Researcher: The target is a GIY-YIG nuclease family protein from Methanomicrobiales: MDKGIYTLVLESKGADIEIGALGNLTIPGGYLIYVGSALGPGGLGRISRHKTTAHDGRRPHWHIDYLLQHPSTRLIASVAAPTTERLECTLADLVGGPSIPGFGASDCRCRSHLFIRLDDPASELADIFSSIGLMATIRRY

The starting minibinder is: MKEILKIIKELEKKLKKNPKIFKSAKEAISFFIKKYGLENFKGKKQIEQYLEYYYEYWSRKFLRR

Structure prediction before any mutation:
Amino acid sequence: MDKGIYTLVLESKGADIEIGALGNLTIPGGYLIYVGSALGPGGLGRISRHKTTAHDGRRPHWHIDYLLQHPSTRLIASVAAPTTERLECTLADLVGGPSIPGFGASDCRCRSHLFIRLDDPASELADIFSSIGLMATIRRY
Amino acid sequence: MKEILKIIKELEKKLKKNPKIFKSAKEAISFFIKKYGLENFKGKKQIEQYLEYYYEYWSRKFLRR
Repeated sequence: MDKGIYTLVLESKGADIEIGALGNLTIPGGYLIYVGSALGPGGLGRISRHKTTAHDGRRPHWHIDYLLQHPSTRLIASVAAPTTERLECTLADLVGGPSIPGFGASDCRCRSHLFIRLDDPASELADIFSSIGLMATIRRY
Repeated sequence: MKEILKIIKELEKKLKKNPKIFKSAKEAISFFIKKYGLENFKGKKQIEQYLEYYYEYWSRKFLRR
């Protein structure tokens, strides 16, 4: 799989969820945007690993795994583009808006990689990818 | 959810005009719950959660000018 950057769109019913070392967090109902990078050897195949994690109930490794496995959330889309550049923080800055502090950002200058929306953000995300010169693929699940 | 979008847009306008109009997220939440008569609304918790997240976001954004 090509290297790249991506976002996951989750639909949320709202719940208090234990997120590993972050502890118990109140996750609102609506939509969640997770910003990730796939610059490792597996590239964008990491998105398929997220989908597998949601179904298999494997031990969570990342903060996002706790959300994907929780019954209050459902992965409904991904928006991804191939790139070899380190654009994860740039993308997170452009997504903006209200967020869950510290989520997925332990080694990053960003405040958070998990953002909150009231409406389905897939088209918004595609526009954001375009604004930095990336042609994104939207996948629905 | 349409009502929550209306309330959130009103919060943004108030904070943009005067970022110090509320002393805290709790004060902003109380204001809108009372204004729209939501004390017993089934969706109150979700409205409060979104008001808190948007208050924190816009307060930081507009106060840093």

Modeller: All structures and binding outcomes here are predictions, with no affinity measurements behind them.

Researcher: What does the binder swap L5K do?

Modeller: The predicted effect is strongly positive. Leu5, in helix 1, rests against the target's Leu118. Lysine keeps that contact and adds a salt bridge to the target's Asp119, so the gain probably comes from pairing a long, greasy stem with a charged tip. This becomes the parent sequence.

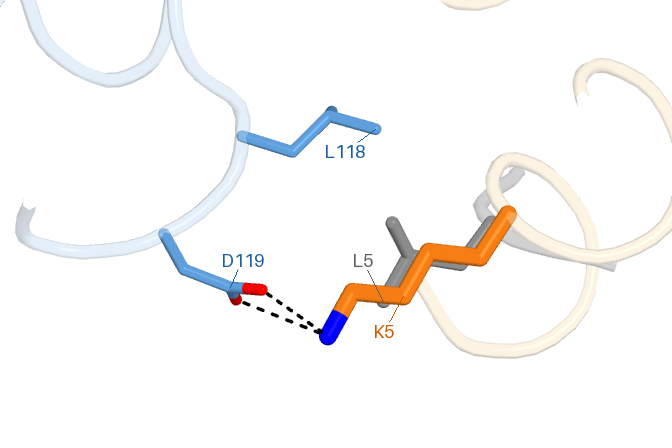
L5K beside the target's Leu118 and Asp119, with the old side chain gray, the new one orange and target residues blue. In every panel, a dashed line is a polar contact in that particular model; the discussion ignores those that don't recur across predictions.

Researcher: And Y57M, in helix 3?

Modeller: It comes out far behind in the prediction. Both side chains touch the target's Gly97 and Pro98, but the binder's Arg60 loses contact with target Arg111. A flat ring may cover that glycine-proline surface better than flexible methionine does. Tyr57 stays.

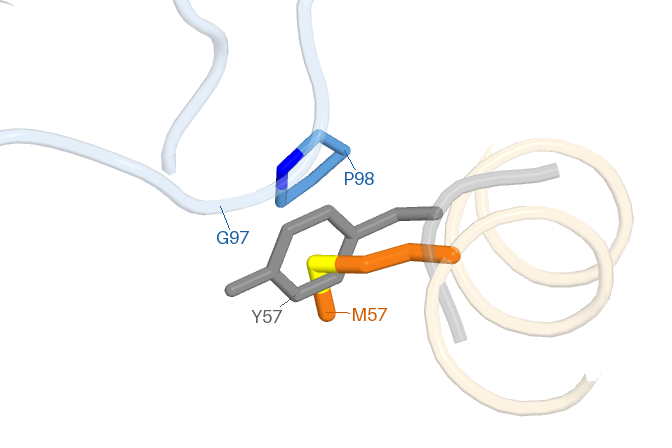
Y57M with the target's Gly97 and Pro98.

Researcher: What about E56D, on the same helix?

Modeller: The prediction is essentially unchanged. Neither acid makes a lasting contact with the target, so shortening the side chain seems to matter little. Glu56 remains.

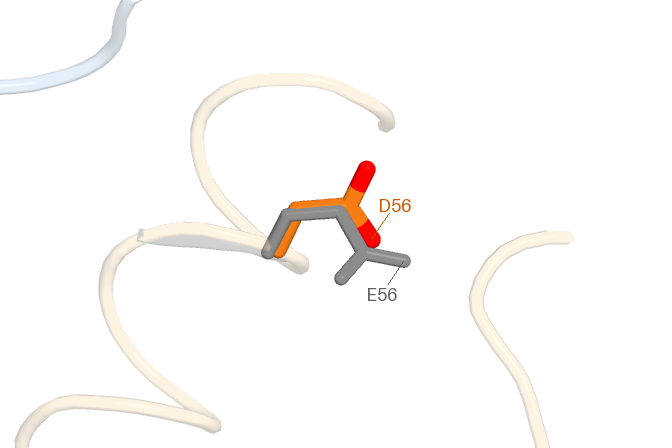
E56D, with no target residue near enough to draw.

Researcher: How does Q46N/Y50H fare?

Modeller: This helix 3 pair comes out well ahead in the prediction. Asn46 keeps glutamine's hydrogen bond to the backbone of target Gly29 and also nestles against that residue. His50 retains tyrosine's bond to the same backbone and its contacts with target Pro28 and Leu118, but gives up Ile116, Arg117 and the packing against Gly29. The binder's Gln49 also leaves Pro28. Smaller polar side chains may fit this loop more comfortably, though neither swap can be credited alone. Both enter the parent sequence.

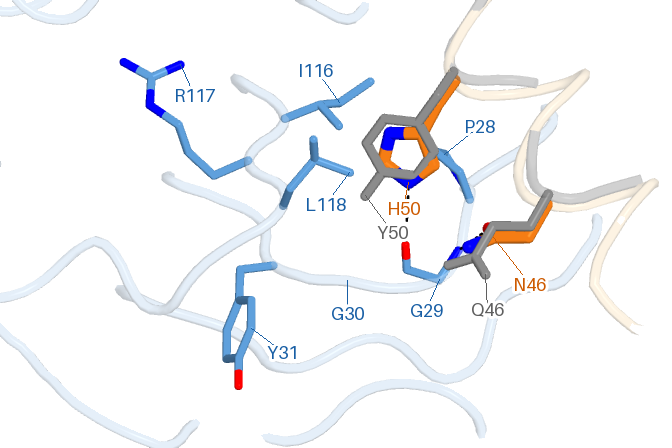
Q46N/Y50H among target residues including Pro28, Gly29, Ile116 and Leu118.

Researcher: What happens with I4Y/Q49Y/Y53I/Y57L?

Modeller: The predicted effect is strongly negative, and the binder has no reliable placement. In the parent sequence, Ile4 touches target Leu118 and Gln49 touches Thr26. Tyr53 hydrogen-bonds to the target's Thr26 backbone while lying against Pro28, Ile100 and Ile116, and Tyr57 bonds to its Gly97 backbone. Isoleucine and leucine offer neither rings nor hydroxyls, a plausible cause, but the swaps cannot be separated. None is kept.

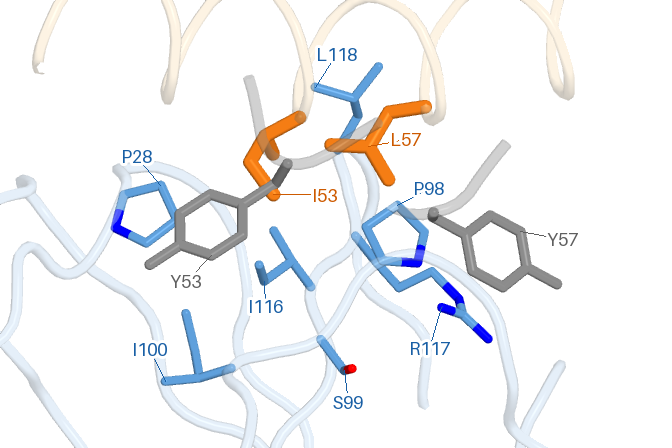
Y53I and Y57L with target residues including Pro28, Pro98, Ile100 and Ile116.

Researcher: And E56D on the present parent sequence?

Modeller: The predicted effect is neutral. Asp56 now forms a salt bridge with target Arg111, where Glu56 has no steady partner, yet this brings no evident benefit. The swap is left out.

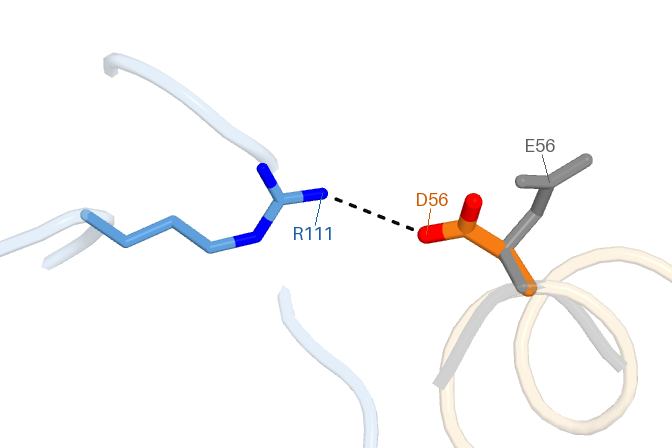
E56D beside the target's Arg111.

Researcher: What comes of K5M/Q49E/Y53E/Y54I?

Modeller: The candidate falls far behind in the prediction, with no trustworthy binding position. Methionine cannot make Lys5's salt bridge, and Glu53 would bring charge to the target's nonpolar Pro28, Ile100 and Ile116. The swaps also replace Gln49, by target Thr26, and Tyr54, against target Pro98. Any of these could contribute, and all are dropped.

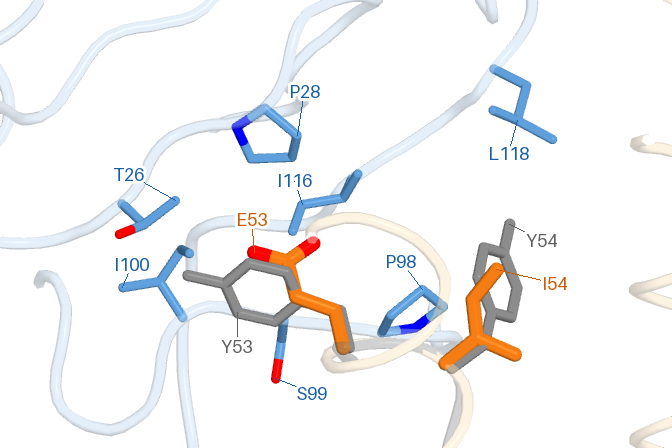
Y53E and Y54I overlaid on the parent sequence's pose, with target residues including Pro28, Pro98 and Ile100.

Researcher: How about S30D/Q49A?

Modeller: It comes out level in the prediction. Position 30, in helix 2, has no steady target contact either way. Ala49 touches target Pro28 in place of glutamine's Thr26, while Asn46 loses its packing against target Gly29. Glutamine looks dispensable here, but the parent sequence stands.

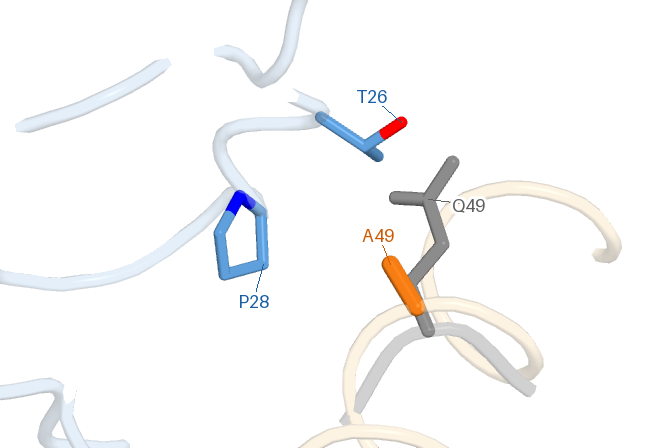
Q49A with the target's Thr26 and Pro28.

Researcher: What is the outcome for K5L/Y53Q/Y57F/R60E?

Modeller: A large negative effect is predicted, and the docking is uncertain. Glu60 would relieve the like-charge pairing of Arg60 with target Arg111. However, the candidate also removes Lys5's charge, Tyr53's ring and the Tyr57 hydroxyl, which may outweigh any relief. It is set aside.

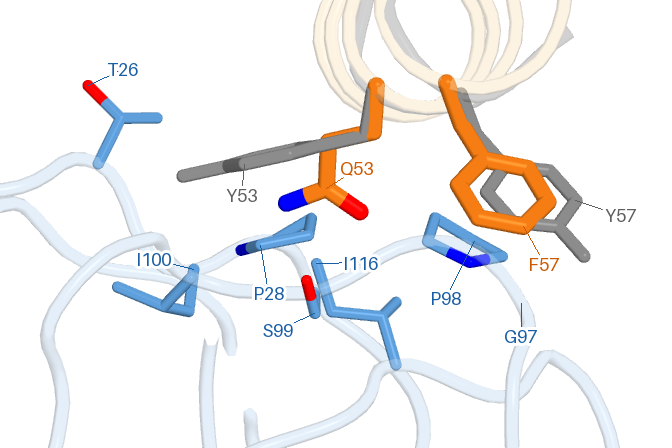
Y53Q and Y57F overlaid on the parent sequence's pose, with target residues including Thr26, Pro28, Gly97 and Pro98.

Researcher: And K5Q/Q49H/H50Y/R60M?

Modeller: This one lands far behind in the prediction, without a dependable pose. Uncharged Gln5 cannot form the salt bridge to target Asp119, and the parent sequence's side chains facing target Thr26, Gly29 and Arg111 all change. Tyr50 is compatible with docking in the starting design, so it is unlikely to be the whole explanation. Nothing carries forward.

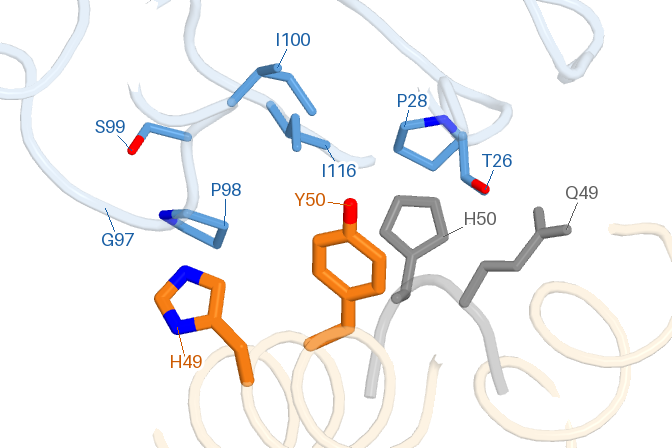
Q49H and H50Y with target residues including Thr26, Pro28, Pro98 and Ile116.

Researcher: Where does I8M/Y53E/Y57F/R60Q come out?

Modeller: Far behind in the prediction, with the binder's position unresolved. Ile8 in helix 1 normally meets target Leu118, and Arg60 leans on Arg111. Both are replaced, while position 53 again offers an acid to a nonpolar patch and Phe57 cannot hydrogen-bond to target Gly97. The tyrosine swaps are plausible but unproven causes. The parent sequence is retained.

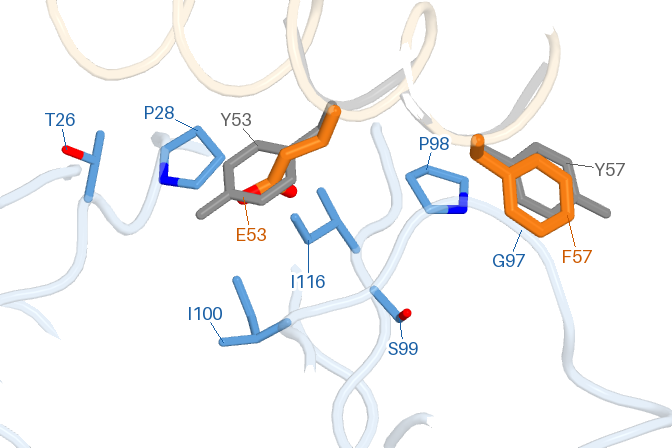
Y53E and Y57F overlaid on the parent sequence's pose, with target residues including Thr26, Gly97, Pro98 and Ile100.

Researcher: What does Q49A/H50N do?

Modeller: The prediction hardly moves. Asn50 keeps the hydrogen bond to target Gly29 but loses histidine's contacts with Pro28 and Leu118. Meanwhile Ala49 reaches Pro28, the binder's Tyr54 picks up Leu118, and Arg60 leaves target Arg111. This suggests that neighbours can supply the packing while position 50 supplies the bond. The pair is not adopted.

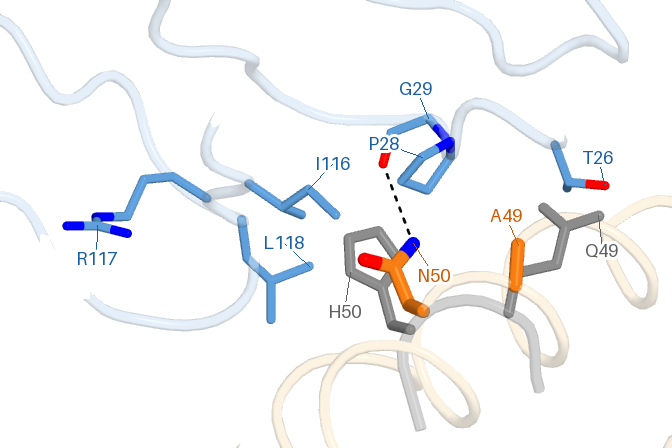
Q49A/H50N with target residues including Thr26, Pro28, Gly29 and Leu118.

Researcher: And H50V/Y57Q?

Modeller: The predicted effect is heavily negative, and no convincing complex emerges. Valine's side chain cannot hydrogen-bond to target Gly29, and glutamine has no ring to lay over target Gly97 and Pro98. Either loss could be responsible, so His50 and Tyr57 both stay.

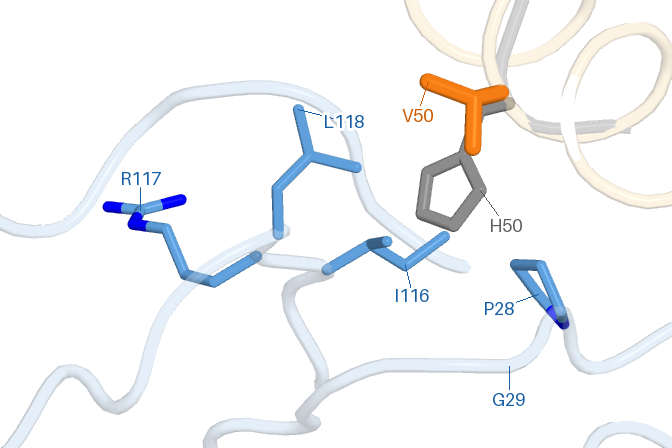
H50V overlaid on the parent sequence's pose, with target residues including Pro28, Gly29 and Leu118.

Researcher: What about K42E, in a binder loop?

Modeller: No real change is predicted. Neither residue engages the target steadily, which probably explains why reversing the charge is tolerated. Lys42 is kept.

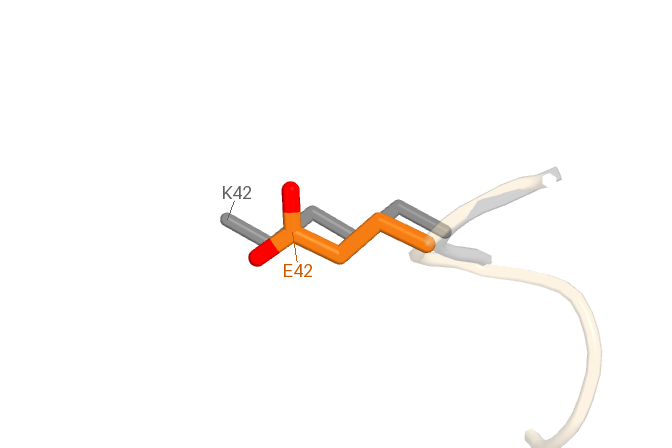
K42E, with no target residue close enough to show.

Researcher: How does I8F/N46M/Q49T/R60H compare?

Modeller: It trails by a wide margin in the prediction. Met46 still touches target Gly29 but loses asparagine's backbone hydrogen bond. Phe8 keeps the contact with target Leu118 while the binder's Ile4 loses it, and His60 makes no steady contact in place of arginine's with Arg111. Thr49 moves to target Pro28 and His50 gains Ile116, evidently without compensating. The lost bond may matter, though it is not isolated. The candidate is discarded.

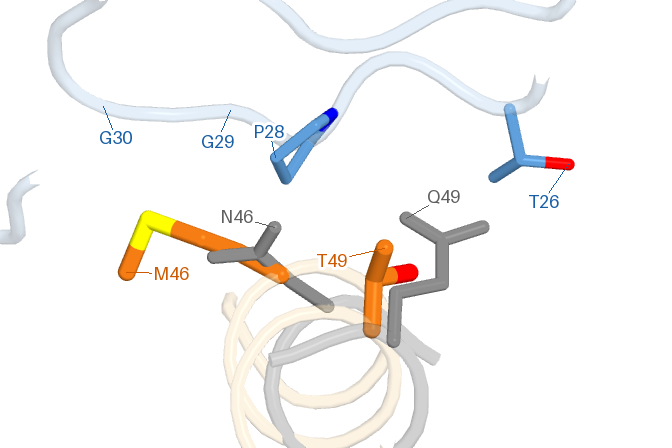
N46M and Q49T with the target's Thr26, Pro28, Gly29 and Gly30.

Researcher: What is predicted for Y54K/Y57L?

Modeller: A strongly negative effect, and the binder shifts. Both tyrosines lie against target Pro98, whereas neither replacement holds onto the target. Asn46 lets go of target Gly29, Gln49 trades Thr26 for Pro98 and the Ser99 backbone, and His50 also meets Pro98. The rings seem to help hold helix 3 in register, and they stay.

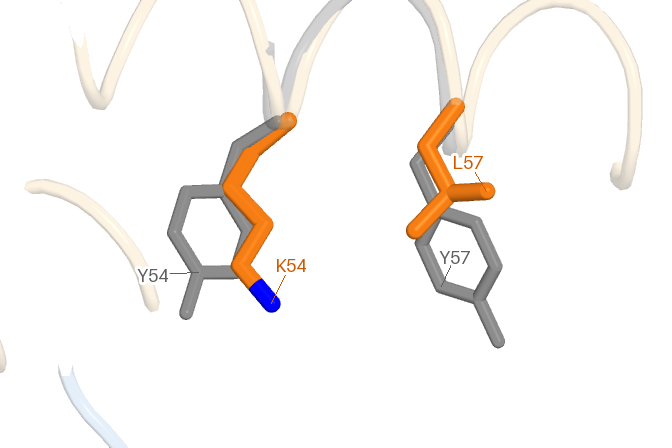
Y54K/Y57L with the old binder overlaid on the new pose, and no target residue near enough to draw.

Researcher: And N18D?

Modeller: It comes out even in the prediction. This binder loop position has no lasting target contact before or after, so the added charge appears to have little to act on. Asn18 remains.

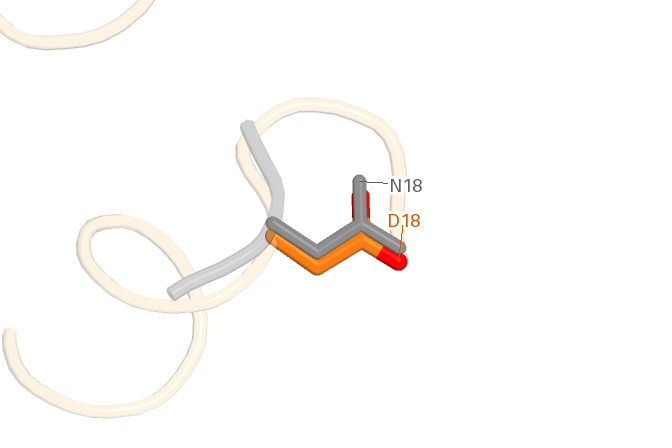
N18D, with no target residue within drawing range.

Researcher: What happens with H50I/Y57M?

Modeller: The candidate drops far behind in the prediction and cannot be placed reliably. Isoleucine lacks His50's ability to hydrogen-bond to target Gly29, and methionine removes the ring over target Pro98. Since Y57M alone is already very costly in an earlier parent sequence, isoleucine's share is unclear. Neither is kept.

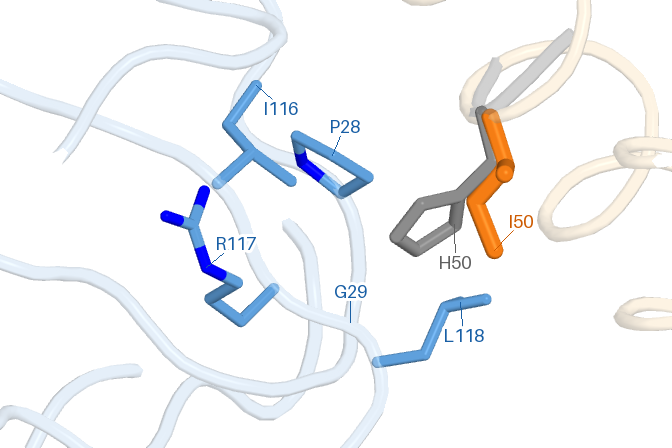
H50I overlaid on the parent sequence's pose, with target residues including Pro28, Gly29 and Leu118.

Researcher: How does I7V/E10D/Q49A/W58Y fare?

Modeller: The predicted effect is positive. Ala49 touches target Pro28 instead of glutamine's Thr26. Positions 7 and 10 in helix 1 and 58 in helix 3 have no steady target contacts before or after. Other candidates containing Q49A come out level, so the contacts do not explain this gain. The whole set enters the parent sequence.

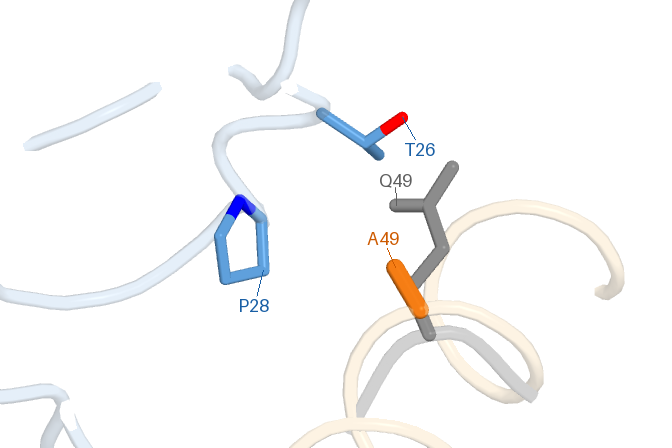
Q49A beside the target's Thr26 and Pro28.

Researcher: Which design is best overall?

Modeller: That last candidate, which carries L5K/I7V/E10D/Q46N/Q49A/Y50H/W58Y. It comes out far ahead of the start in the prediction, with a confidently modelled interface: MKEIKKVIKDLEKKLKKNPKIFKSAKEAISFFIKKYGLENFKGKKNIEAHLEYYYEYYSRKFLRR

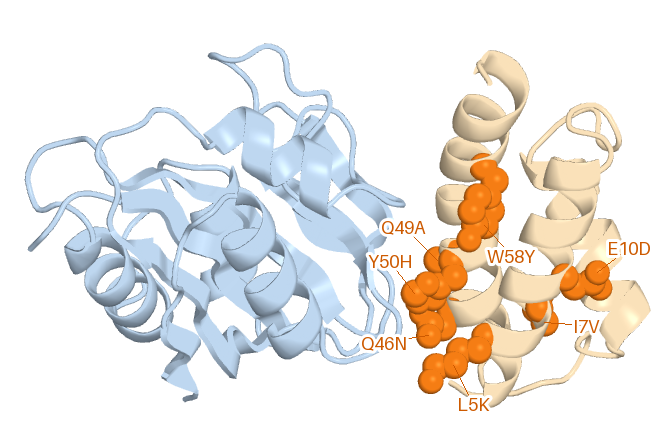
The final complex, with the target pale blue, the binder pale orange and side chains that differ from the start as orange spheres.

Researcher: What does this target want from a binder?

Modeller: The predictions favor an aromatic face on helix 3: Tyr53 against the target's Pro28, Ile100 and Ile116 and bonded to its Thr26 backbone, with Tyr54 and Tyr57 over Pro98. Only Tyr57's importance is isolated by a single swap. They also favor compact polar side chains at binder positions 46 and 50 that hydrogen-bond to the target's Gly29 backbone, while alanine suffices at 49.

On helix 1, the preference is for nonpolar contact with target Leu118, as from Ile4, and for Lys5 reaching target Asp119. The final model also has salt bridges from binder Lys45 to target Asp16 and from binder Glu56 to target Arg111, though their value is not established.

The predictions argue against replacing the interface tyrosines, removing the charge at position 5, or putting side chains that cannot hydrogen-bond at 46 and 50, although most of that evidence comes from combined swaps.